The target is Addiction module antidote protein.

Target sequence: MPIETAPFDAADYLGTPEAQAEYLAAALETGDTADITRALGTLSRARGMSRVAEEAGISRVGLYKAVSENGDPRLSTLLGVARALGLRLTVLPAE

Starting minibinder sequence: QSEEEEQQEVLEKFIEAMKKFMGEELVKEYFDDITEVAASVLLNGGEGFSFTAKEFFEAVKRGDEEAIKKMSEEILAAAKAR

All structures and outcomes described here are computed predictions, not measurements.

## Variant 1: Lys28Asp

Lys28Asp reverses a charge on binder helix 2, where the lysine makes no consistent contact with the target. The variant is predicted to bind more weakly, and the starting design remains the parent. The complex cannot be modelled with confidence, and the parent's contacts do not explain the loss.

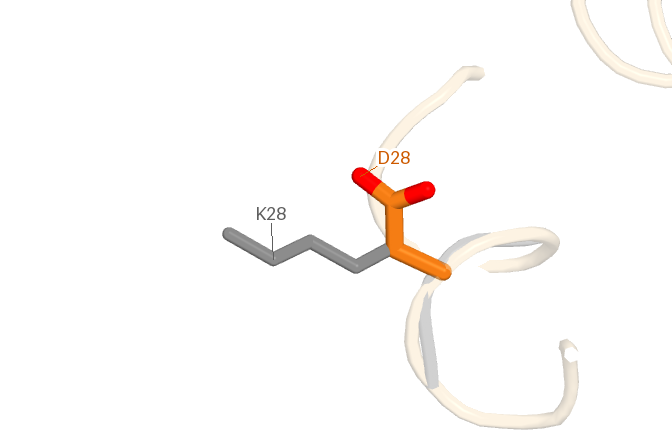
Lys28Asp is laid onto the parent's pose, with the old side chain gray and the new one orange; target residues, blue in other close-ups, are too distant to be drawn. In every panel, a dashed line is a polar contact in that particular model; the text counts only contacts that most of the models share.

## Variant 2: Thr35Ser

Thr35Ser removes a methyl group from a helix 2 residue that rests against the target's Arg60. Predicted affinity rises sharply, and this variant becomes the parent. Ser35 hydrogen-bonds to both Arg60 and Tyr64 of the target. Elsewhere, binder Glu12 gains a salt bridge with Arg60, while binder Glu36 stops packing against target Arg45 but keeps its salt bridge to it. Losing the methyl plausibly lets the hydroxyl settle between two polar partners, although the new salt bridge may also contribute.

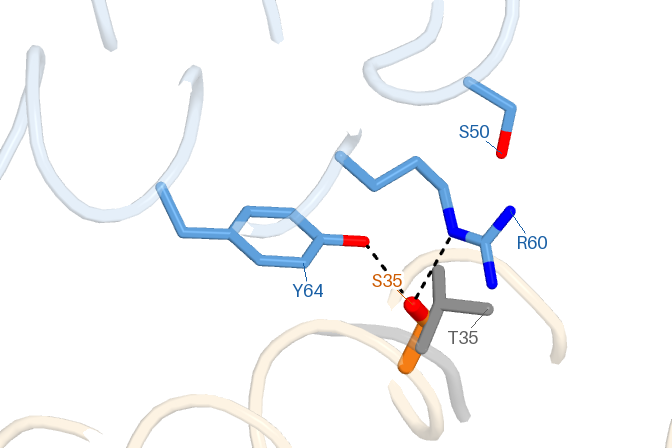
Thr35Ser is shown with target residues Ser50, Arg60 and Tyr64.

## Variant 3: Glu36Gly

Glu36Gly deletes a helix 2 side chain that forms a salt bridge with target Arg45 and lies against target Tyr64. The edit is predicted to weaken binding greatly and is dropped. No reliable pose emerges. Glycine can supply neither side-chain interaction, and its flexibility may also destabilize the helix.

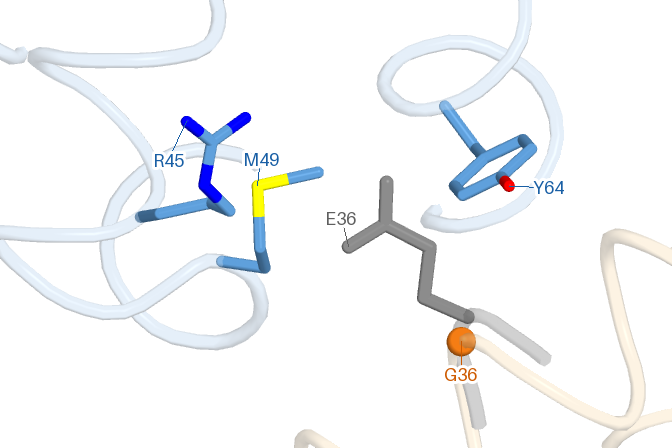
Glu36Gly is shown with target residues Arg45, Met49 and Tyr64.

## Variant 4: Gln8Tyr

Gln8Tyr places an aromatic ring on helix 1, where the glutamine contacts target Ser59 and Val61 and hydrogen-bonds to the backbone of Arg60 and Val61. In silico, the variant underperforms the parent by a wide margin. Its placement on the target is uncertain. Tyrosine is probably too bulky and rigid to reproduce the amide's close fit against the target's main chain.

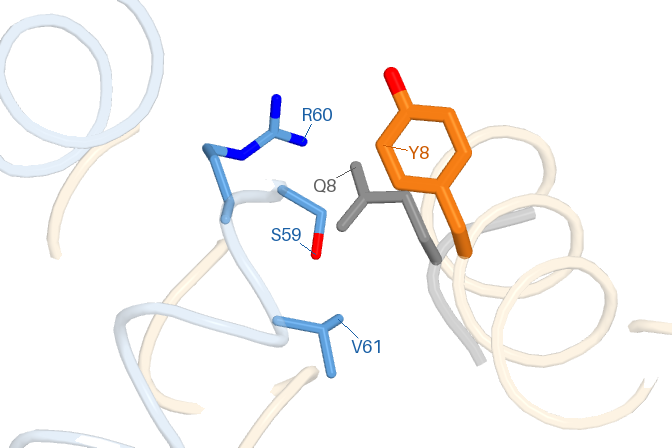
Gln8Tyr is laid onto the parent's pose beside target Ser59, Arg60 and Val61.

## Variant 5: Glu36Lys

Glu36Lys substitutes a positive side chain for the glutamate that pairs with target Arg45 and touches Tyr64. Predicted affinity falls steeply, so the parent is kept. The model yields no dependable complex, but lysine would be expected to replace attraction to Arg45 with repulsion.

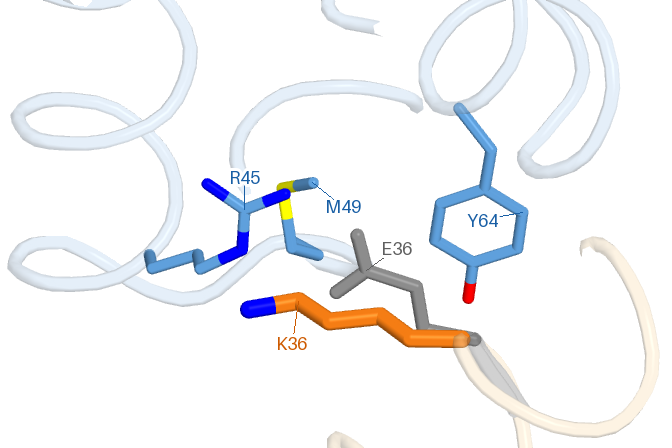
Glu36Lys is laid onto the parent's pose beside target Arg45, Met49 and Tyr64.

## Variant 6: Asp32Asn

Asp32Asn neutralizes a helix 2 residue that hydrogen-bonds to the backbone of target Met49 and Ser50 and to the Ser50 side chain. This variant is predicted to bind far more weakly and is set aside. Its contacts cannot be assigned with confidence. Asparagine has nearly the same shape as aspartate, which suggests that the site depends on a charged group with two oxygens available to accept hydrogen bonds.

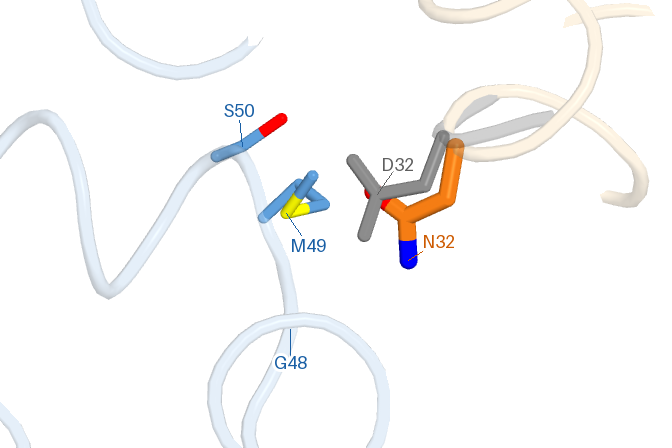
Asp32Asn is laid onto the parent's pose beside target Gly48, Met49 and Ser50.

## Variant 7: Glu36Asn

Glu36Asn puts a shorter, neutral amide in place of the glutamate that engages target Arg45 and Tyr64. The edit is predicted to be very harmful, and the parent stands. No well-defined binding mode is found. Polarity alone appears insufficient here, since asparagine has neither the charge nor the reach of glutamate.

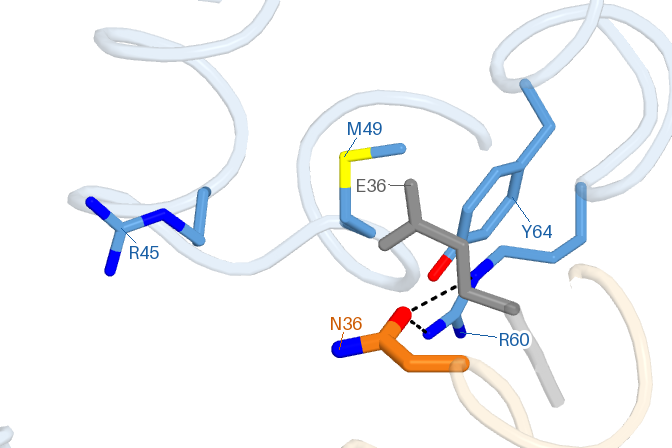
Glu36Asn is shown with target residues Arg45, Met49, Arg60 and Tyr64.

## Variant 8: Glu12Gln

Glu12Gln removes the charge from the helix 1 residue that forms a salt bridge with target Arg60, while preserving its length. Binding is predicted to weaken substantially, and the edit is not retained. The binder adopts a different pose, in which Gln12 lies against target Ser68 and Glu69 and hydrogen-bonds to the Glu69 backbone. The shift suggests that the charge pair with Arg60 helps hold the parent in its orientation.

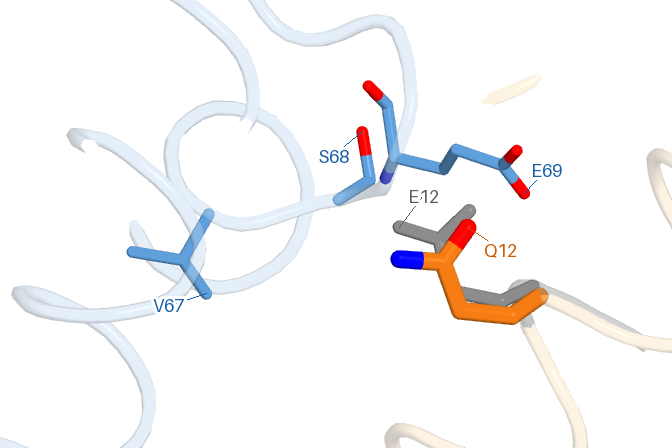
Glu12Gln is shown with the parent laid onto the new pose, beside target Val67, Ser68 and Glu69.

## Variant 9: Gln7Ala

Gln7Ala trims a helix 1 side chain that only grazes target Val61. The variant underperforms heavily in silico, leaving the parent in place. Ala7 keeps the same marginal contact, and binder Ser35 gains packing against target Tyr64. However, salt bridges disappear between binder Glu4 and target Lys65 and between binder Glu12 and target Arg60. These indirect losses may account for the result, though the local contacts do not show why they occur.

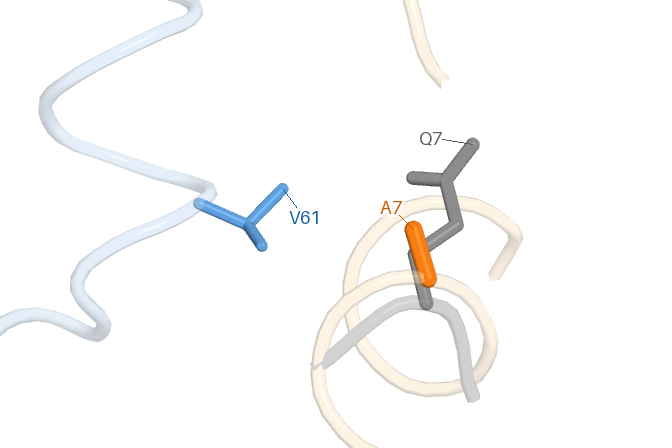
Gln7Ala is shown with target residue Val61.

## Variant 10: Glu36Thr

Glu36Thr introduces a short, branched side chain where glutamate reaches target Arg45 and Tyr64. There is a large fall in predicted affinity, and the edit is discarded. The binder cannot be placed reliably. Threonine cannot form the salt bridge, and branching next to the backbone may also suit the helix less well.

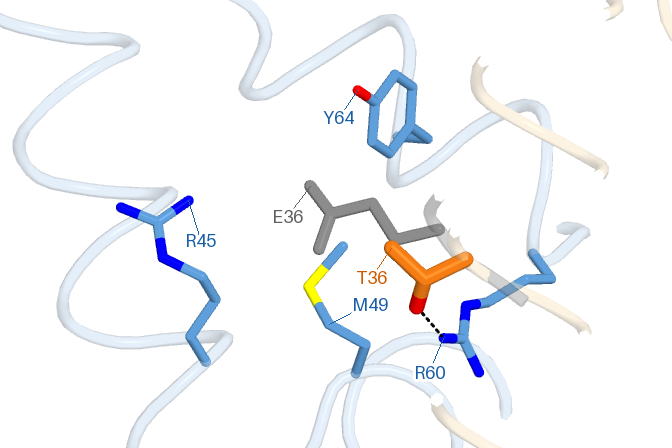
Glu36Thr is shown with target residues Arg45, Met49, Arg60 and Tyr64.

## Variant 11: Asp32Thr

Asp32Thr offers a hydroxyl in place of the carboxylate that hydrogen-bonds to target Met49 and Ser50. The variant is predicted to bind much more weakly than the parent, which is retained. Its pose is unresolved. As with asparagine, a neutral polar group seems unable to replace a carboxylate that engages the target's backbone and the Ser50 hydroxyl together.

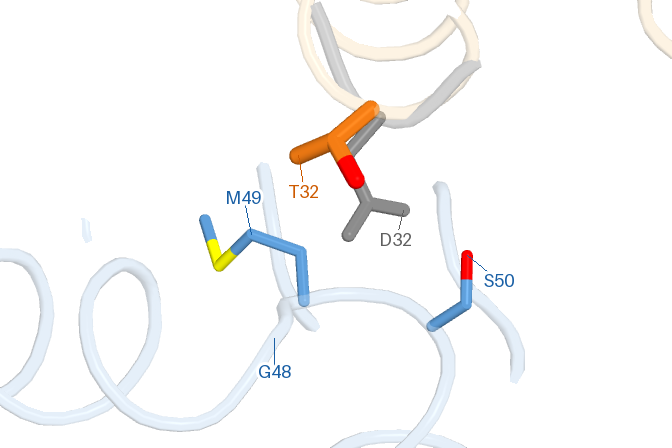
Asp32Thr is laid onto the parent's pose beside target Gly48, Met49 and Ser50.

## Variant 12: Glu12Asp

Glu12Asp shortens the binder's salt-bridge partner for target Arg60 by one methylene group. The variant is predicted to bind more tightly and becomes the parent, carrying Thr35Ser with it. Asp12 preserves the salt bridge, so the contacts alone do not explain the gain. Taken with Glu12Gln, the result suggests that the negative charge is what the site requires, and that a shorter side chain may supply it with less loss of flexibility on binding.

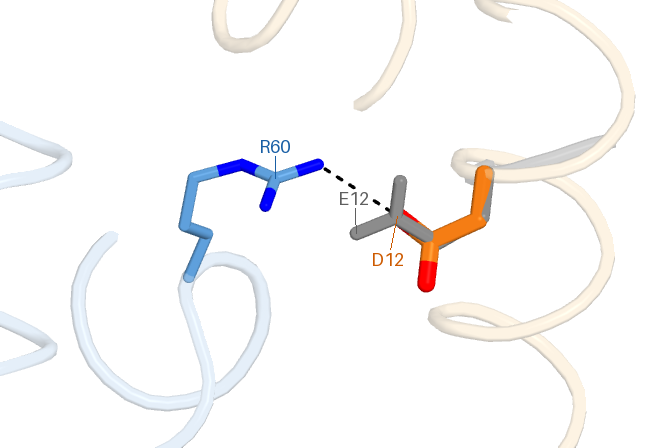
Glu12Asp is shown with target residue Arg60.

## Variant 13: Glu4Arg

Glu4Arg reverses a charge near the start of helix 1, where the glutamate hydrogen-bonds to target Ser59, contacts Val61 and forms a salt bridge with Lys65. The edit is predicted to be strongly harmful and is not kept. Arg4 lies along target Val61, Gly62 and Lys65, and binder Leu11 gains contact with Val61. This added packing apparently cannot offset losing both polar interactions and placing a positive charge beside Lys65.

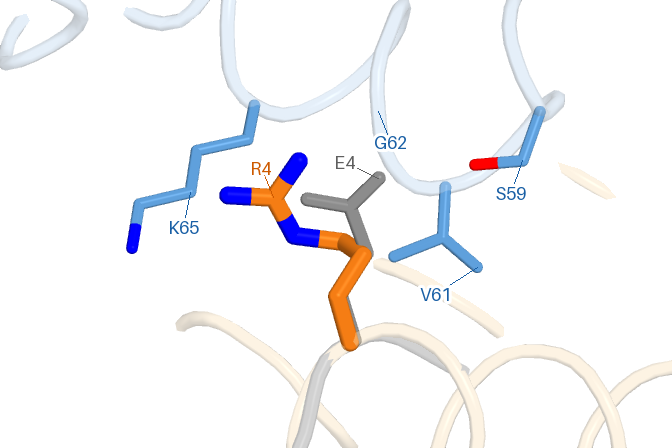
Glu4Arg is shown with target residues Ser59, Val61, Gly62 and Lys65.

## Variant 14: Glu36Asp

Glu36Asp shortens the acid that pairs with target Arg45 and, in the current parent, meets Tyr64 through both packing and a backbone hydrogen bond. Predicted affinity falls far below that of the parent, so glutamate stays. Asp36 keeps the salt bridge and the packing but not the hydrogen bond. Binder Glu4 loses its contacts with target Val61 and Lys65, and binder Asp32 loses its bond to the Met49 backbone, while binder Leu11 and Ser40 gain packing against Arg60 and Tyr64, respectively. One interpretation is that the shorter acid reaches Arg45 only by shifting the binder, at the expense of other interactions.

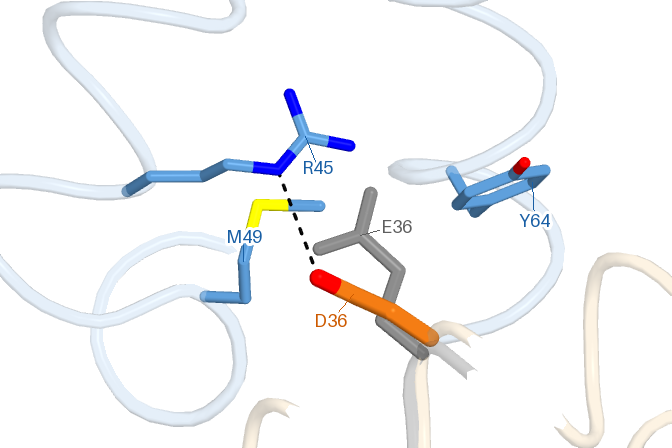
Glu36Asp is shown with target residues Arg45, Met49 and Tyr64.

## Variant 15: Glu36Val

Glu36Val places a hydrophobic side chain at the position that contacts target Arg45 and Tyr64. It is predicted to weaken binding severely, and the parent is unchanged. No trustworthy arrangement of the complex results. Valine might in principle rest against the tyrosine ring, but it probably suffers, like threonine, from being short, branched and uncharged.

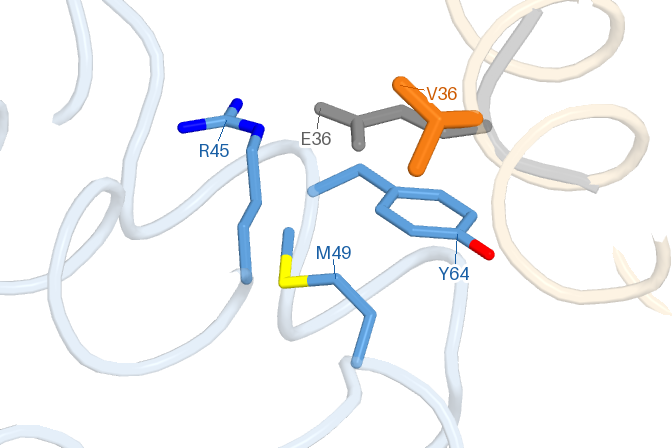
Glu36Val is laid onto the parent's pose beside target Arg45, Met49 and Tyr64.

## Variant 16: Leu11Phe

Leu11Phe enlarges a helix 1 residue in light contact with target Arg60, Val61 and Tyr64. The variant greatly underperforms the parent in silico and is not adopted. Its binding geometry remains uncertain. Light contact need not imply spare room, and the rigid ring may crowd either the target or the binder's own helices.

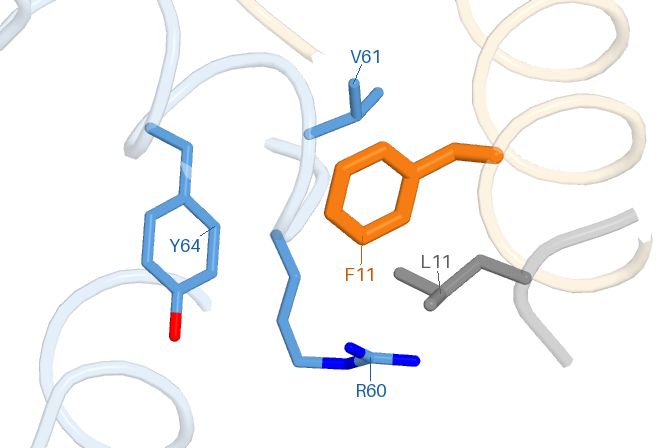
Leu11Phe is shown with target residues Arg60, Val61 and Tyr64.

## The final design and the target's preferences

The best design is Thr35Ser+Glu12Asp, which is predicted to bind far more tightly than the starting minibinder and has a confidently modelled interface.

Final sequence: QSEEEEQQEVLDKFIEAMKKFMGEELVKEYFDDISEVAASVLLNGGEGFSFTAKEFFEAVKRGDEEAIKKMSEEILAAAKAR

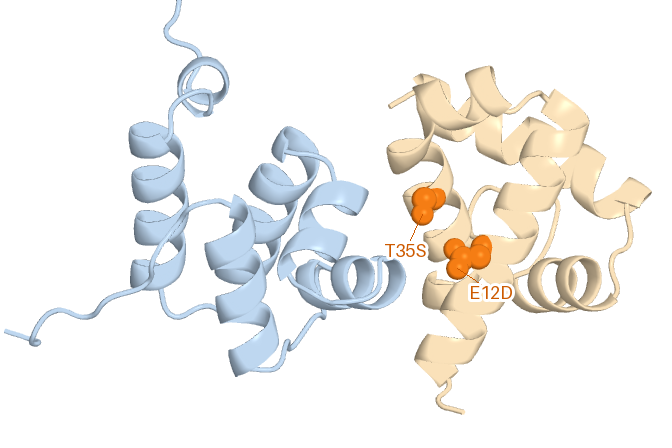
The final complex is shown with the target pale blue, the binder pale orange and the side chains changed by Thr35Ser+Glu12Asp as orange spheres.

The predictions favor a binder whose two contacting helices present acidic side chains to the target's positive residues. Binder Glu4 pairs with target Lys65, Asp12 with Arg60, and Glu36 with Arg45, while Asp32 holds the target's backbone at Met49 and Ser50. The preferred length depends on the site: aspartate does better at position 12, whereas glutamate surpasses every alternative tried at position 36.

Among these charges, the models favor a small hydroxyl at binder position 35 to link target Arg60 and Tyr64, and a glutamine at position 8 to engage the backbone of Arg60 and Val61. The binder's Phe31, Ala39 and Leu43 provide nonpolar packing, although their importance is untested.

The predictions argue against neutralizing or reversing the interface acids and against the aromatic replacements tried at positions 8 and 11. They also favor keeping the binder's Gln7 and Lys28, since even residues with little or no target contact can carry a cost in predicted affinity when changed.